Q: The target is a VapC family toxin from a type II toxin-antitoxin system of Pseudomonadota, and the binder is an antibody Fv.

Target sequence: MHVDASALTAMLLREPERDEFIDRLTLPGNKTTSAVSVLETIMAVRRALGAGTDALEAVRSILDKAQIEIAPIDESLIDGLADTHLRYGKGSGSPARLNLGDCFSYALAKRAQVPLLYKGDDFSHTDLA

Starting antibody: VH: QVQLVQSGAEVKKPGSSVKVSCKASGGTFSNYVYSWVRQAPGQGLEWMGGILPIFGLTNYAQKFQGRVTITADESTSTAYMELSSLRSEDTAVYYCARDGASDSSSFDMLVWGQGTMVTVSS VL: QSVLTQPPSVSGAPGQRVTISCTGGNSNIRGSNDVHWYQQLPGAAPKLLIYGNDIRPSGVPDRFSGSQSGTSASLAITGLQADDEADYYCQSVKNFLNPGFFGGGTQLTVL

Structure prediction before any mutation:
Amino acid sequence: MHVDASALTAMLLREPERDEFIDRLTLPGNKTTSAVSVLETIMAVRRALGAGTDALEAVRSILDKAQIEIAPIDESLIDGLADTHLRYGKGSGSPARLNLGDCFSYALAKRAQVPLLYKGDDFSHTDLA
Amino acid sequence: QVQLVQSGAEVKKPGSSVKVSCKASGGTFSNYVYSWVRQAPGQGLEWMGGILPIFGLTNYAQKFQGRVTITADESTSTAYMELSSLRSEDTAVYYCARDGASDSSSFDMLVWGQGTMVTVSS
Amino acid sequence: QSVLTQPPSVSGAPGQRVTISCTGGNSNIRGSNDVHWYQQLPGAAPKLLIYGNDIRPSGVPDRFSGSQSGTSASLAITGLQADDEADYYCQSVKNFLNPGFFGGGTQLTVL
Repeated sequence: MHVDASALTAMLLREPERDEFIDRLTLPGNKTTSAVSVLETIMAVRRALGAGTDALEAVRSILDKAQIEIAPIDESLIDGLADTHLRYGKGSGSPARLNLGDCFSYALAKRAQVPLLYKGDDFSHTDLA
Repeated sequence: QVQLVQSGAEVKKPGSSVKVSCKASGGTFSNYVYSWVRQAPGQGLEWMGGILPIFGLTNYAQKFQGRVTITADESTSTAYMELSSLRSEDTAVYYCARDGASDSSSFDMLVWGQGTMVTVSS
Repeated sequence: QSVLTQPPSVSGAPGQRVTISCTGGNSNIRGSNDVHWYQQLPGAAPKLLIYGNDIRPSGVPDRFSGSQSGTSASLAITGLQADDEADYYCQSVKNFLNPGFFGGGTQLTVL
């Protein structure tokens, strides 16, 4: 499965979905996220807890404990990113209104042909819902 | 039934550091928040910071930022608080507390340690 | 400093009802913040008495109750007993790992 920043954030900040997401990450199979999602998670944790938190170390701990690998962002993703933005991006007319980071998570999950682990409404308006 | 047992009382000189331990027994350790709260003689409760050990996520009260370090050792089920550059006004009882988060998002302090008296005097 | 205000002391006779107030601004009490209450008996560690504004942990008698309204929260104790003589602290919690501020505490004397 591919893990979006919204799921990583929910686990770190102990949002209501935390235990469900931890359980899903214990299931067998390859798990990936992206450097974009890692940065989005760091930013979200710092926004919630302030500069006194060690958000990077906490994200690295999740990646290590759950054996989540970083999926590469390379030229093979360009067509998928462009199509994602056209179909679901802000200004597309879709209720998904995917932001920049969401488009990467969506495109990476589609390239790998795996489910997306996420929280919130954005991806629920896509075929990865 | 979870219990928190803290290290013994300490007498320290100004400018030194203290490290207090908090060992959890009778339950799981890593997926709970462990907070440190101090109480100076005759005064109220003051939150210092906390840790979620499973991910090593910490946060500190602004007053203590730069002087406090909170850590955890999952292999021994022990949380630690280290306070540096001690002053006489740091004389207090230091408590650790664990929340009840397995079924709650309220971020309470359900289980408390017995407290550790730290006296800072010359 | 604490941004939560509690009366420094309250008193009551055995069997009476007492209330302890905890007052803050909109950002400290109103909104999505939860209010917790702690009892501290002389010489003891604090004990969670009420969480989530009005929920009692297992083992806390139903004569202890909490409420929240507007910018204020209240702890009520009915059937006052000598063993209730203690300090009581409110706490407003904003989020994970930042539980906000404790009130200054209220000393309850049982006459």

Where on the toxin is the site?

A: It spans helical residues M11, L12, L13, R18, D19, I22, V45, R47, A48, L49, E57, A58, S61, I62 and K65, plus loop residues R14, G52, T53 and D54. All structures and binding outcomes here are computer predictions, not measurements. Target residues have no prefix, while H: and L: mark the antibody's heavy and light chains, each numbered sequentially.

Q: Call the best design so far the parent sequence. Is F to I at position H:55, in CDR-H2, a neutral change for predicted binding?

A: The starting antibody has no reliable placement on the toxin, so the partners of H:F55 are unknown. The change is predicted to be detrimental. The mutant cannot be placed reliably either, so no contacts explain why a smaller, branched side chain fares worse than the ring.

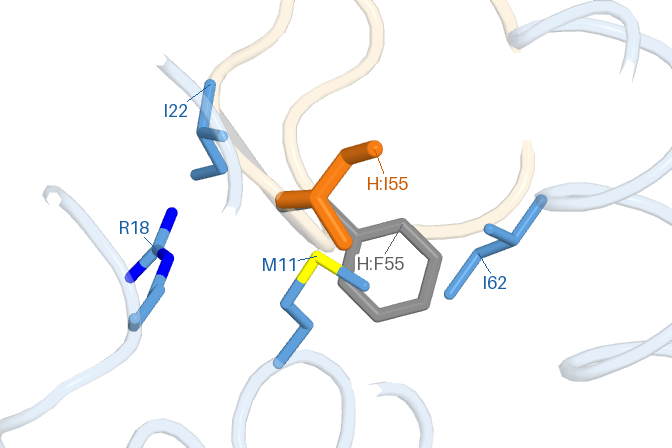
F to I at position H:55, with the parent laid onto the mutant's pose, the old side chain in gray, the new in orange and target M11, R18, I22 and I62 in blue. Only one of the repeated predictions is pictured each time, with dashes for its possible hydrogen bonds; some don't hold up in repeat predictions, and the text doesn't count them.

Q: Could F to P at position H:55 cost the antibody some of its modelled grip?

A: Again there are no trustworthy contacts for the phenylalanine, and yes, the predicted grip loosens. The mutant's placement is also uncertain. Proline removes the aromatic ring and restricts the backbone, and either might matter. The starting antibody remains the parent sequence.

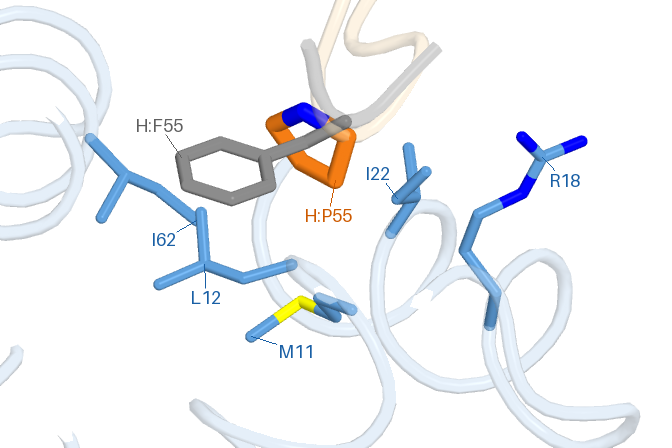
F to P at position H:55, with the parent laid onto the mutant's pose, among target M11, L12, R18, I22 and I62.

Q: Describe how the mutant with G to R at position H:56 is expected to bind compared with the parent sequence.

A: This CDR-H2 glycine has no contacts that can be assigned. The mutant is predicted to bind far more tightly and becomes the parent sequence. The antibody now takes a well-defined position, with H:R56 forming a salt bridge to target E57. Pairing a long, positive side chain with that acid plausibly anchors the loop.

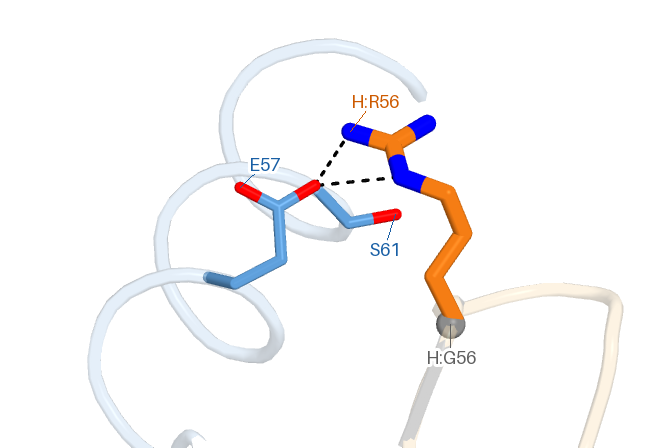
G to R at position H:56, beside target E57 and S61.

Q: Explain briefly how N to I at position L:98, in CDR-L3, alters computed binding.

A: The asparagine only grazes target A48 and L49. Replacing it erodes predicted binding, so it stays. The isoleucine does rest against L49, a seemingly suitable hydrophobic pairing, so the contacts don't explain the loss. A branched side chain may suit this loop poorly.

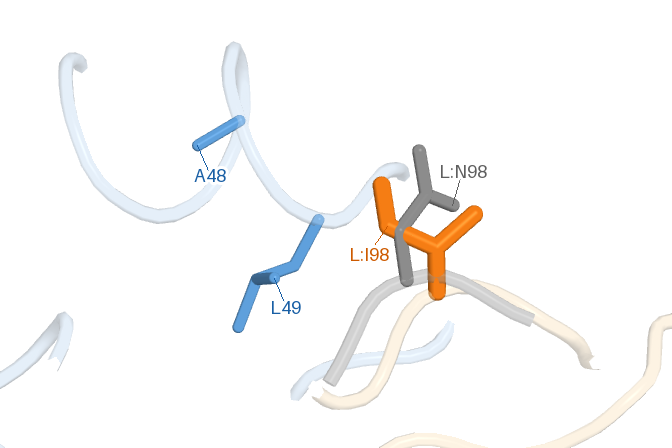
N to I at position L:98, beside target A48 and L49.

Q: Does L to R at position H:57 weaken or strengthen predicted binding?

A: This CDR-H2 leucine nestles against target L49 and A58. The change weakens modelled binding greatly and is dropped. The antibody no longer has a dependable placement, probably because a charged group is a poor match for those nonpolar side chains.

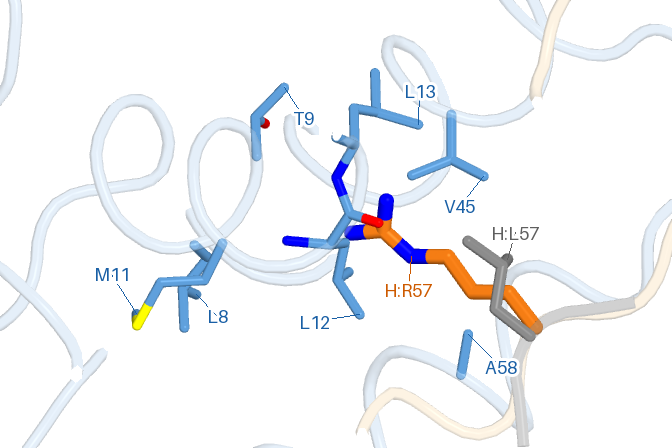
L to R at position H:57, with the mutant laid onto the parent's pose, near target M11, L12, L13, V45 and A58.

Q: If the antibody carried R to D at position H:56, replacing the arginine that pairs with target E57, would its computed binding get stronger?

A: No, it is expected to weaken sharply, and the arginine stays. The model loses confidence in where the antibody sits. Aspartate cannot make that salt bridge and would bring negative charge near E57. Together with the glycine comparison, this suggests that positive charge and reach matter here.

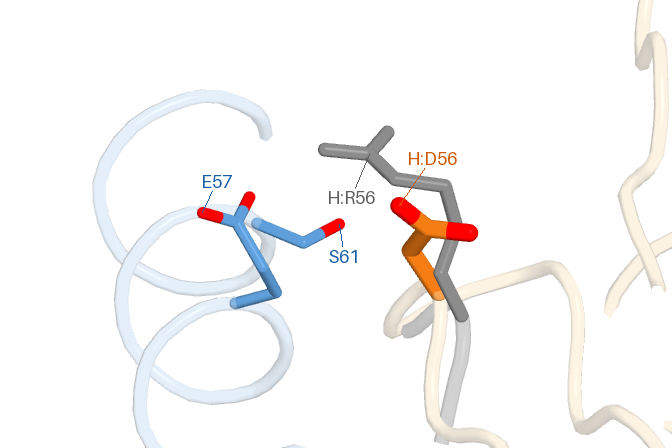
R to D at position H:56, beside target E57 and S61.

Q: Is D to I at position H:99, in CDR-H3, neutral as far as predicted binding goes?

A: The aspartate forms a salt bridge with target R14, and replacing it is predicted to be highly detrimental. Isoleucine finds no lasting partner on the toxin. H:L52 now leans on R14 and H:S102 gains a backbone hydrogen bond to it, but these apparently cannot replace the charge pair. H:D99 is retained.

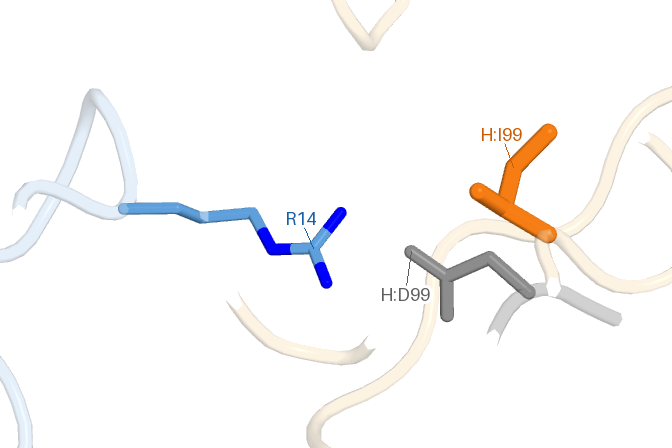
D to I at position H:99, beside target R14.

Q: Could F to W at position H:55 loosen the antibody's modelled hold?

A: In the current parent sequence, H:F55 lies against target L12 and I62, and its backbone hydrogen bonds to S61. With tryptophan the predicted hold tightens, and the change is carried forward alongside H:R56.

H:W55 keeps those contacts, extends its packing to M11, I22 and K65, and donates a hydrogen bond to the backbone of M11. The larger ring probably fills this mostly hydrophobic patch better, and it has an NH group that phenylalanine lacks. A preference for a large aromatic also fits the earlier losses with isoleucine and proline.

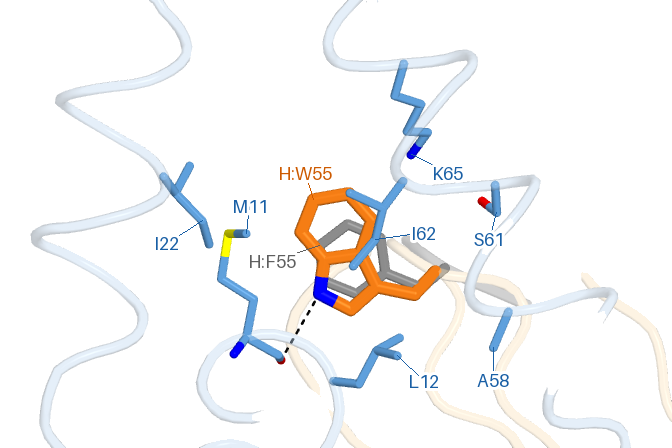
F to W at position H:55, among target M11, L12, I22, S61, I62 and K65.

Q: Take L to P at position H:57, the leucine against target L49 and A58. How does this mutant's expected binding compare with that of the parent sequence?

A: It is predicted to bind far more weakly, and no reliable arrangement emerges. Proline has less reach than leucine and may distort CDR-H2. Since arginine also fares badly, the position seems to need a hydrophobic side chain that leaves the backbone undisturbed. Leucine stays.

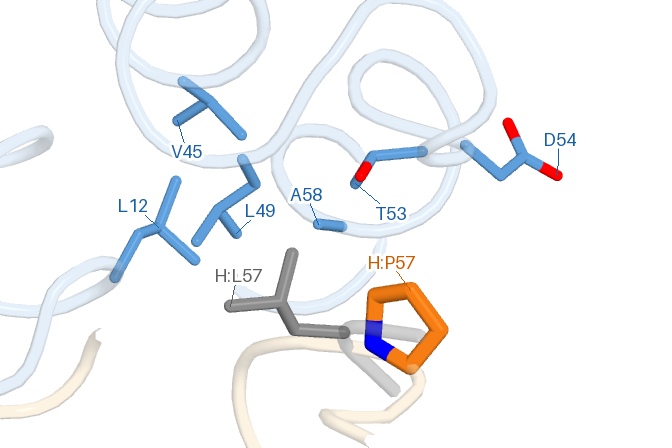
L to P at position H:57, near target L12, V45, L49, T53, D54 and A58.

Q: What does L to P at position H:52 do to modelled binding?

A: This CDR-H2 leucine rests against target R14. The change severely erodes predicted binding and is not kept. The mutant's placement is too uncertain to read contacts from. Proline may deform the start of the loop that presents H:W55, H:R56 and H:L57, besides giving up the leucine's packing.

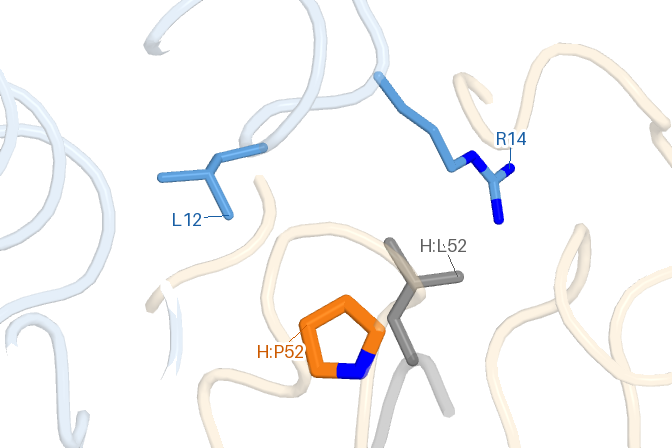
L to P at position H:52, with the mutant laid onto the parent's pose, beside target L12 and R14.

Q: Is N to M at position H:59 predicted to strengthen binding or weaken it?

A: This CDR-H2 asparagine hydrogen bonds to the backbone of target L49 and T53. The change weakens computed binding, so the parent sequence stands. Methionine merely brushes L49, and neighbouring H:T58 loses its backbone hydrogen bond to T53. The target's backbone here likely calls for a polar partner, which the amide supplies.

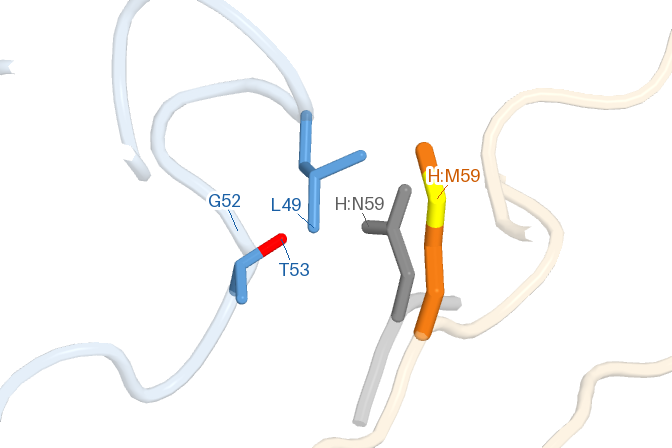
N to M at position H:59, beside target L49, G52 and T53.

Q: With F to W at position L:96, in CDR-L3, would predicted binding get stronger?

A: The phenylalanine sits against target L13 and R14. With tryptophan, binding is expected to weaken instead, and the change is dropped. The new ring contacts L13 and L49 but leaves R14. Elsewhere, H:N31 gains a hydrogen bond to D19, while H:N59 loses its bond to the backbone of T53. The extra bulk may nudge the interface out of its better fit.

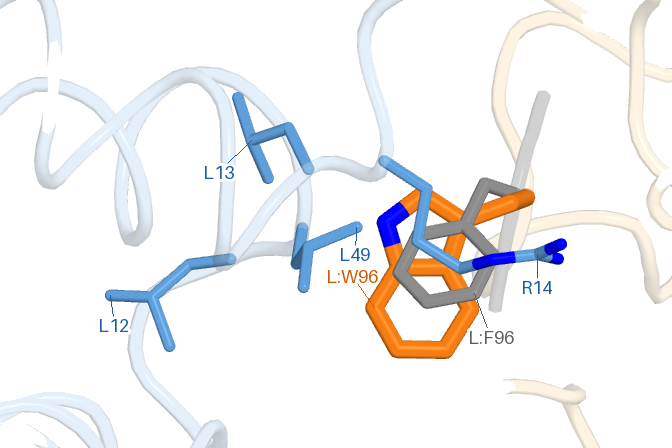
F to W at position L:96, among target L12, L13, R14 and L49.

Q: Is S to R at position H:105, in CDR-H3, a neutral change for computed binding?

A: The serine has no persistent contact with the toxin. The change is predicted to be beneficial and joins the parent sequence. Arginine has no persistent contact either, and H:L52 loses its packing on R14, so the contacts don't account for the gain.

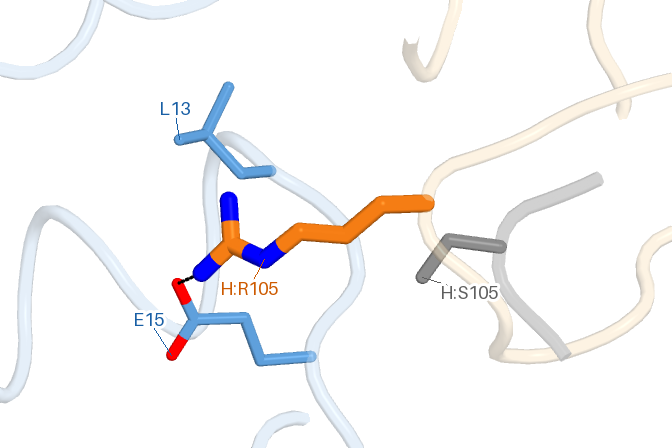
S to R at position H:105, with the parent laid onto the mutant's pose, near target L13 and E15.

Q: The next mutant combines V to A at position H:33, S to G at position L:32, I to K at position L:55 and N to G at position L:98. Could these cost some predicted grip?

A: Beforehand, H:V33 in CDR-H1 skims target R14, and L:N98 skims A48 and L49. L:S32 in CDR-L1 and L:I55 in CDR-L2 have no regular partners on the toxin. The modelled grip tightens, and all four changes are carried forward.

H:A33 still skims R14, L:G98 lightly touches only L49, and L:G32 and L:K55 remain unengaged. Nearby, L:K94 gains a hydrogen bond to the backbone of R47, and L:N95 settles against L49. Glycine might let CDR-L3 adjust, which would fit the loss with isoleucine there, but no single change can be credited.

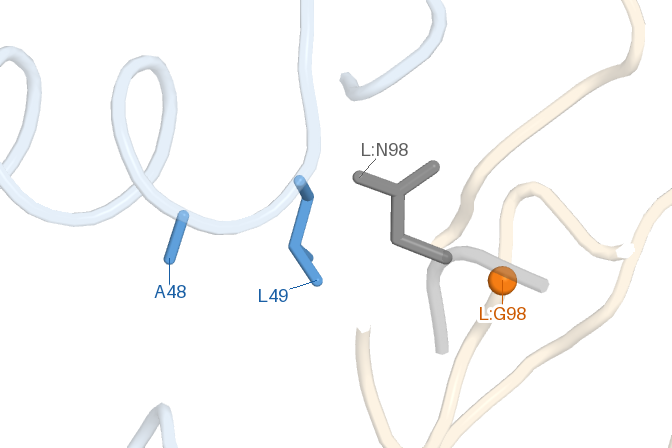
N to G at position L:98, beside target A48 and L49.

Q: Consider F to Y at position L:96, where the ring lies against target L13 and R14. Describe the mutant's predicted binding relative to the parent sequence.

A: It is expected to bind about as well, so phenylalanine stays. Tyrosine keeps both contacts and adds a hydrogen bond to the backbone of L12. That bond may only repay the cost of taking the hydroxyl out of water.

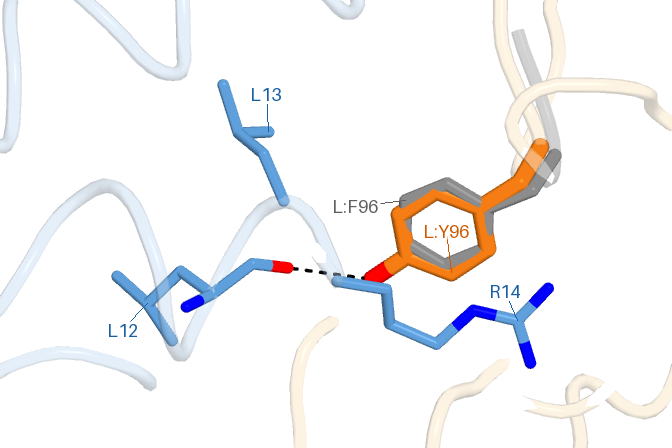
F to Y at position L:96, beside target L12, L13 and R14.

Q: Which design comes out best overall?

A: The one carrying H:A33, H:W55, H:R56, H:R105, L:G32, L:K55 and L:G98. Its predicted binding is far better than that of the starting antibody, and its interface is modelled with confidence.

Final antibody: VH: QVQLVQSGAEVKKPGSSVKVSCKASGGTFSNYAYSWVRQAPGQGLEWMGGILPIWRLTNYAQKFQGRVTITADESTSTAYMELSSLRSEDTAVYYCARDGASDSRSFDMLVWGQGTMVTVSS VL: QSVLTQPPSVSGAPGQRVTISCTGGNSNIRGGNDVHWYQQLPGAAPKLLIYGNDKRPSGVPDRFSGSQSGTSASLAITGLQADDEADYYCQSVKNFLGPGFFGGGTQLTVL

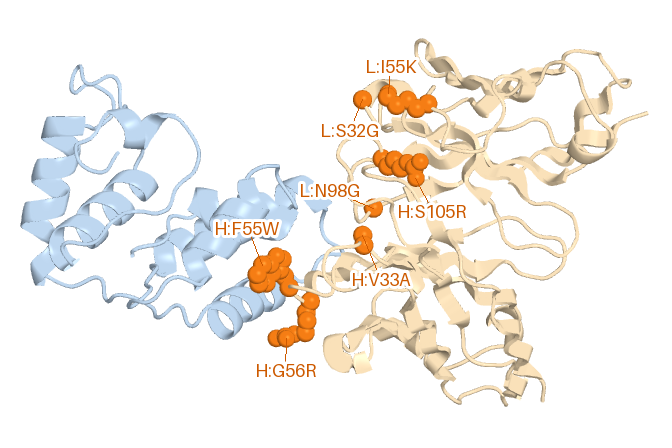
The whole final complex, with the target in pale blue, the antibody in pale orange and the side chains that differ from the start as orange spheres.

Q: What does this target want from a binder?

A: The predictions favor an interface led by CDR-H2. It calls for a large aromatic at H:55 against M11, L12, I22 and I62, a positive side chain at H:56 for E57, leucine at H:57 against L49 and A58, and an amide at H:59 for the backbone of L49 and T53. Backbone hydrogen bonds from H:I54, H:T58 and H:Y60 accompany these, as does a salt bridge from framework H:E74 to K65, though no mutant tests those positions.

Around target R14, the predictions favor an acid at H:99, leucine at H:52, which contacts R14 again in the final model, and phenylalanine or tyrosine at L:96. CDR-L3 also covers L49 through L:N95 and L:L97. Arginine at H:105 is favored without a clear structural reason, and the four combined changes are supported only as a group.

The predictions disfavor proline at H:52, H:55 or H:57, an acid facing E57, arginine at H:57, and hydrophobic replacements for H:N59 or H:D99. They also go against isoleucine at H:55 or L:98 and tryptophan at L:96, so added bulk is favored only where the target appears to have room for it.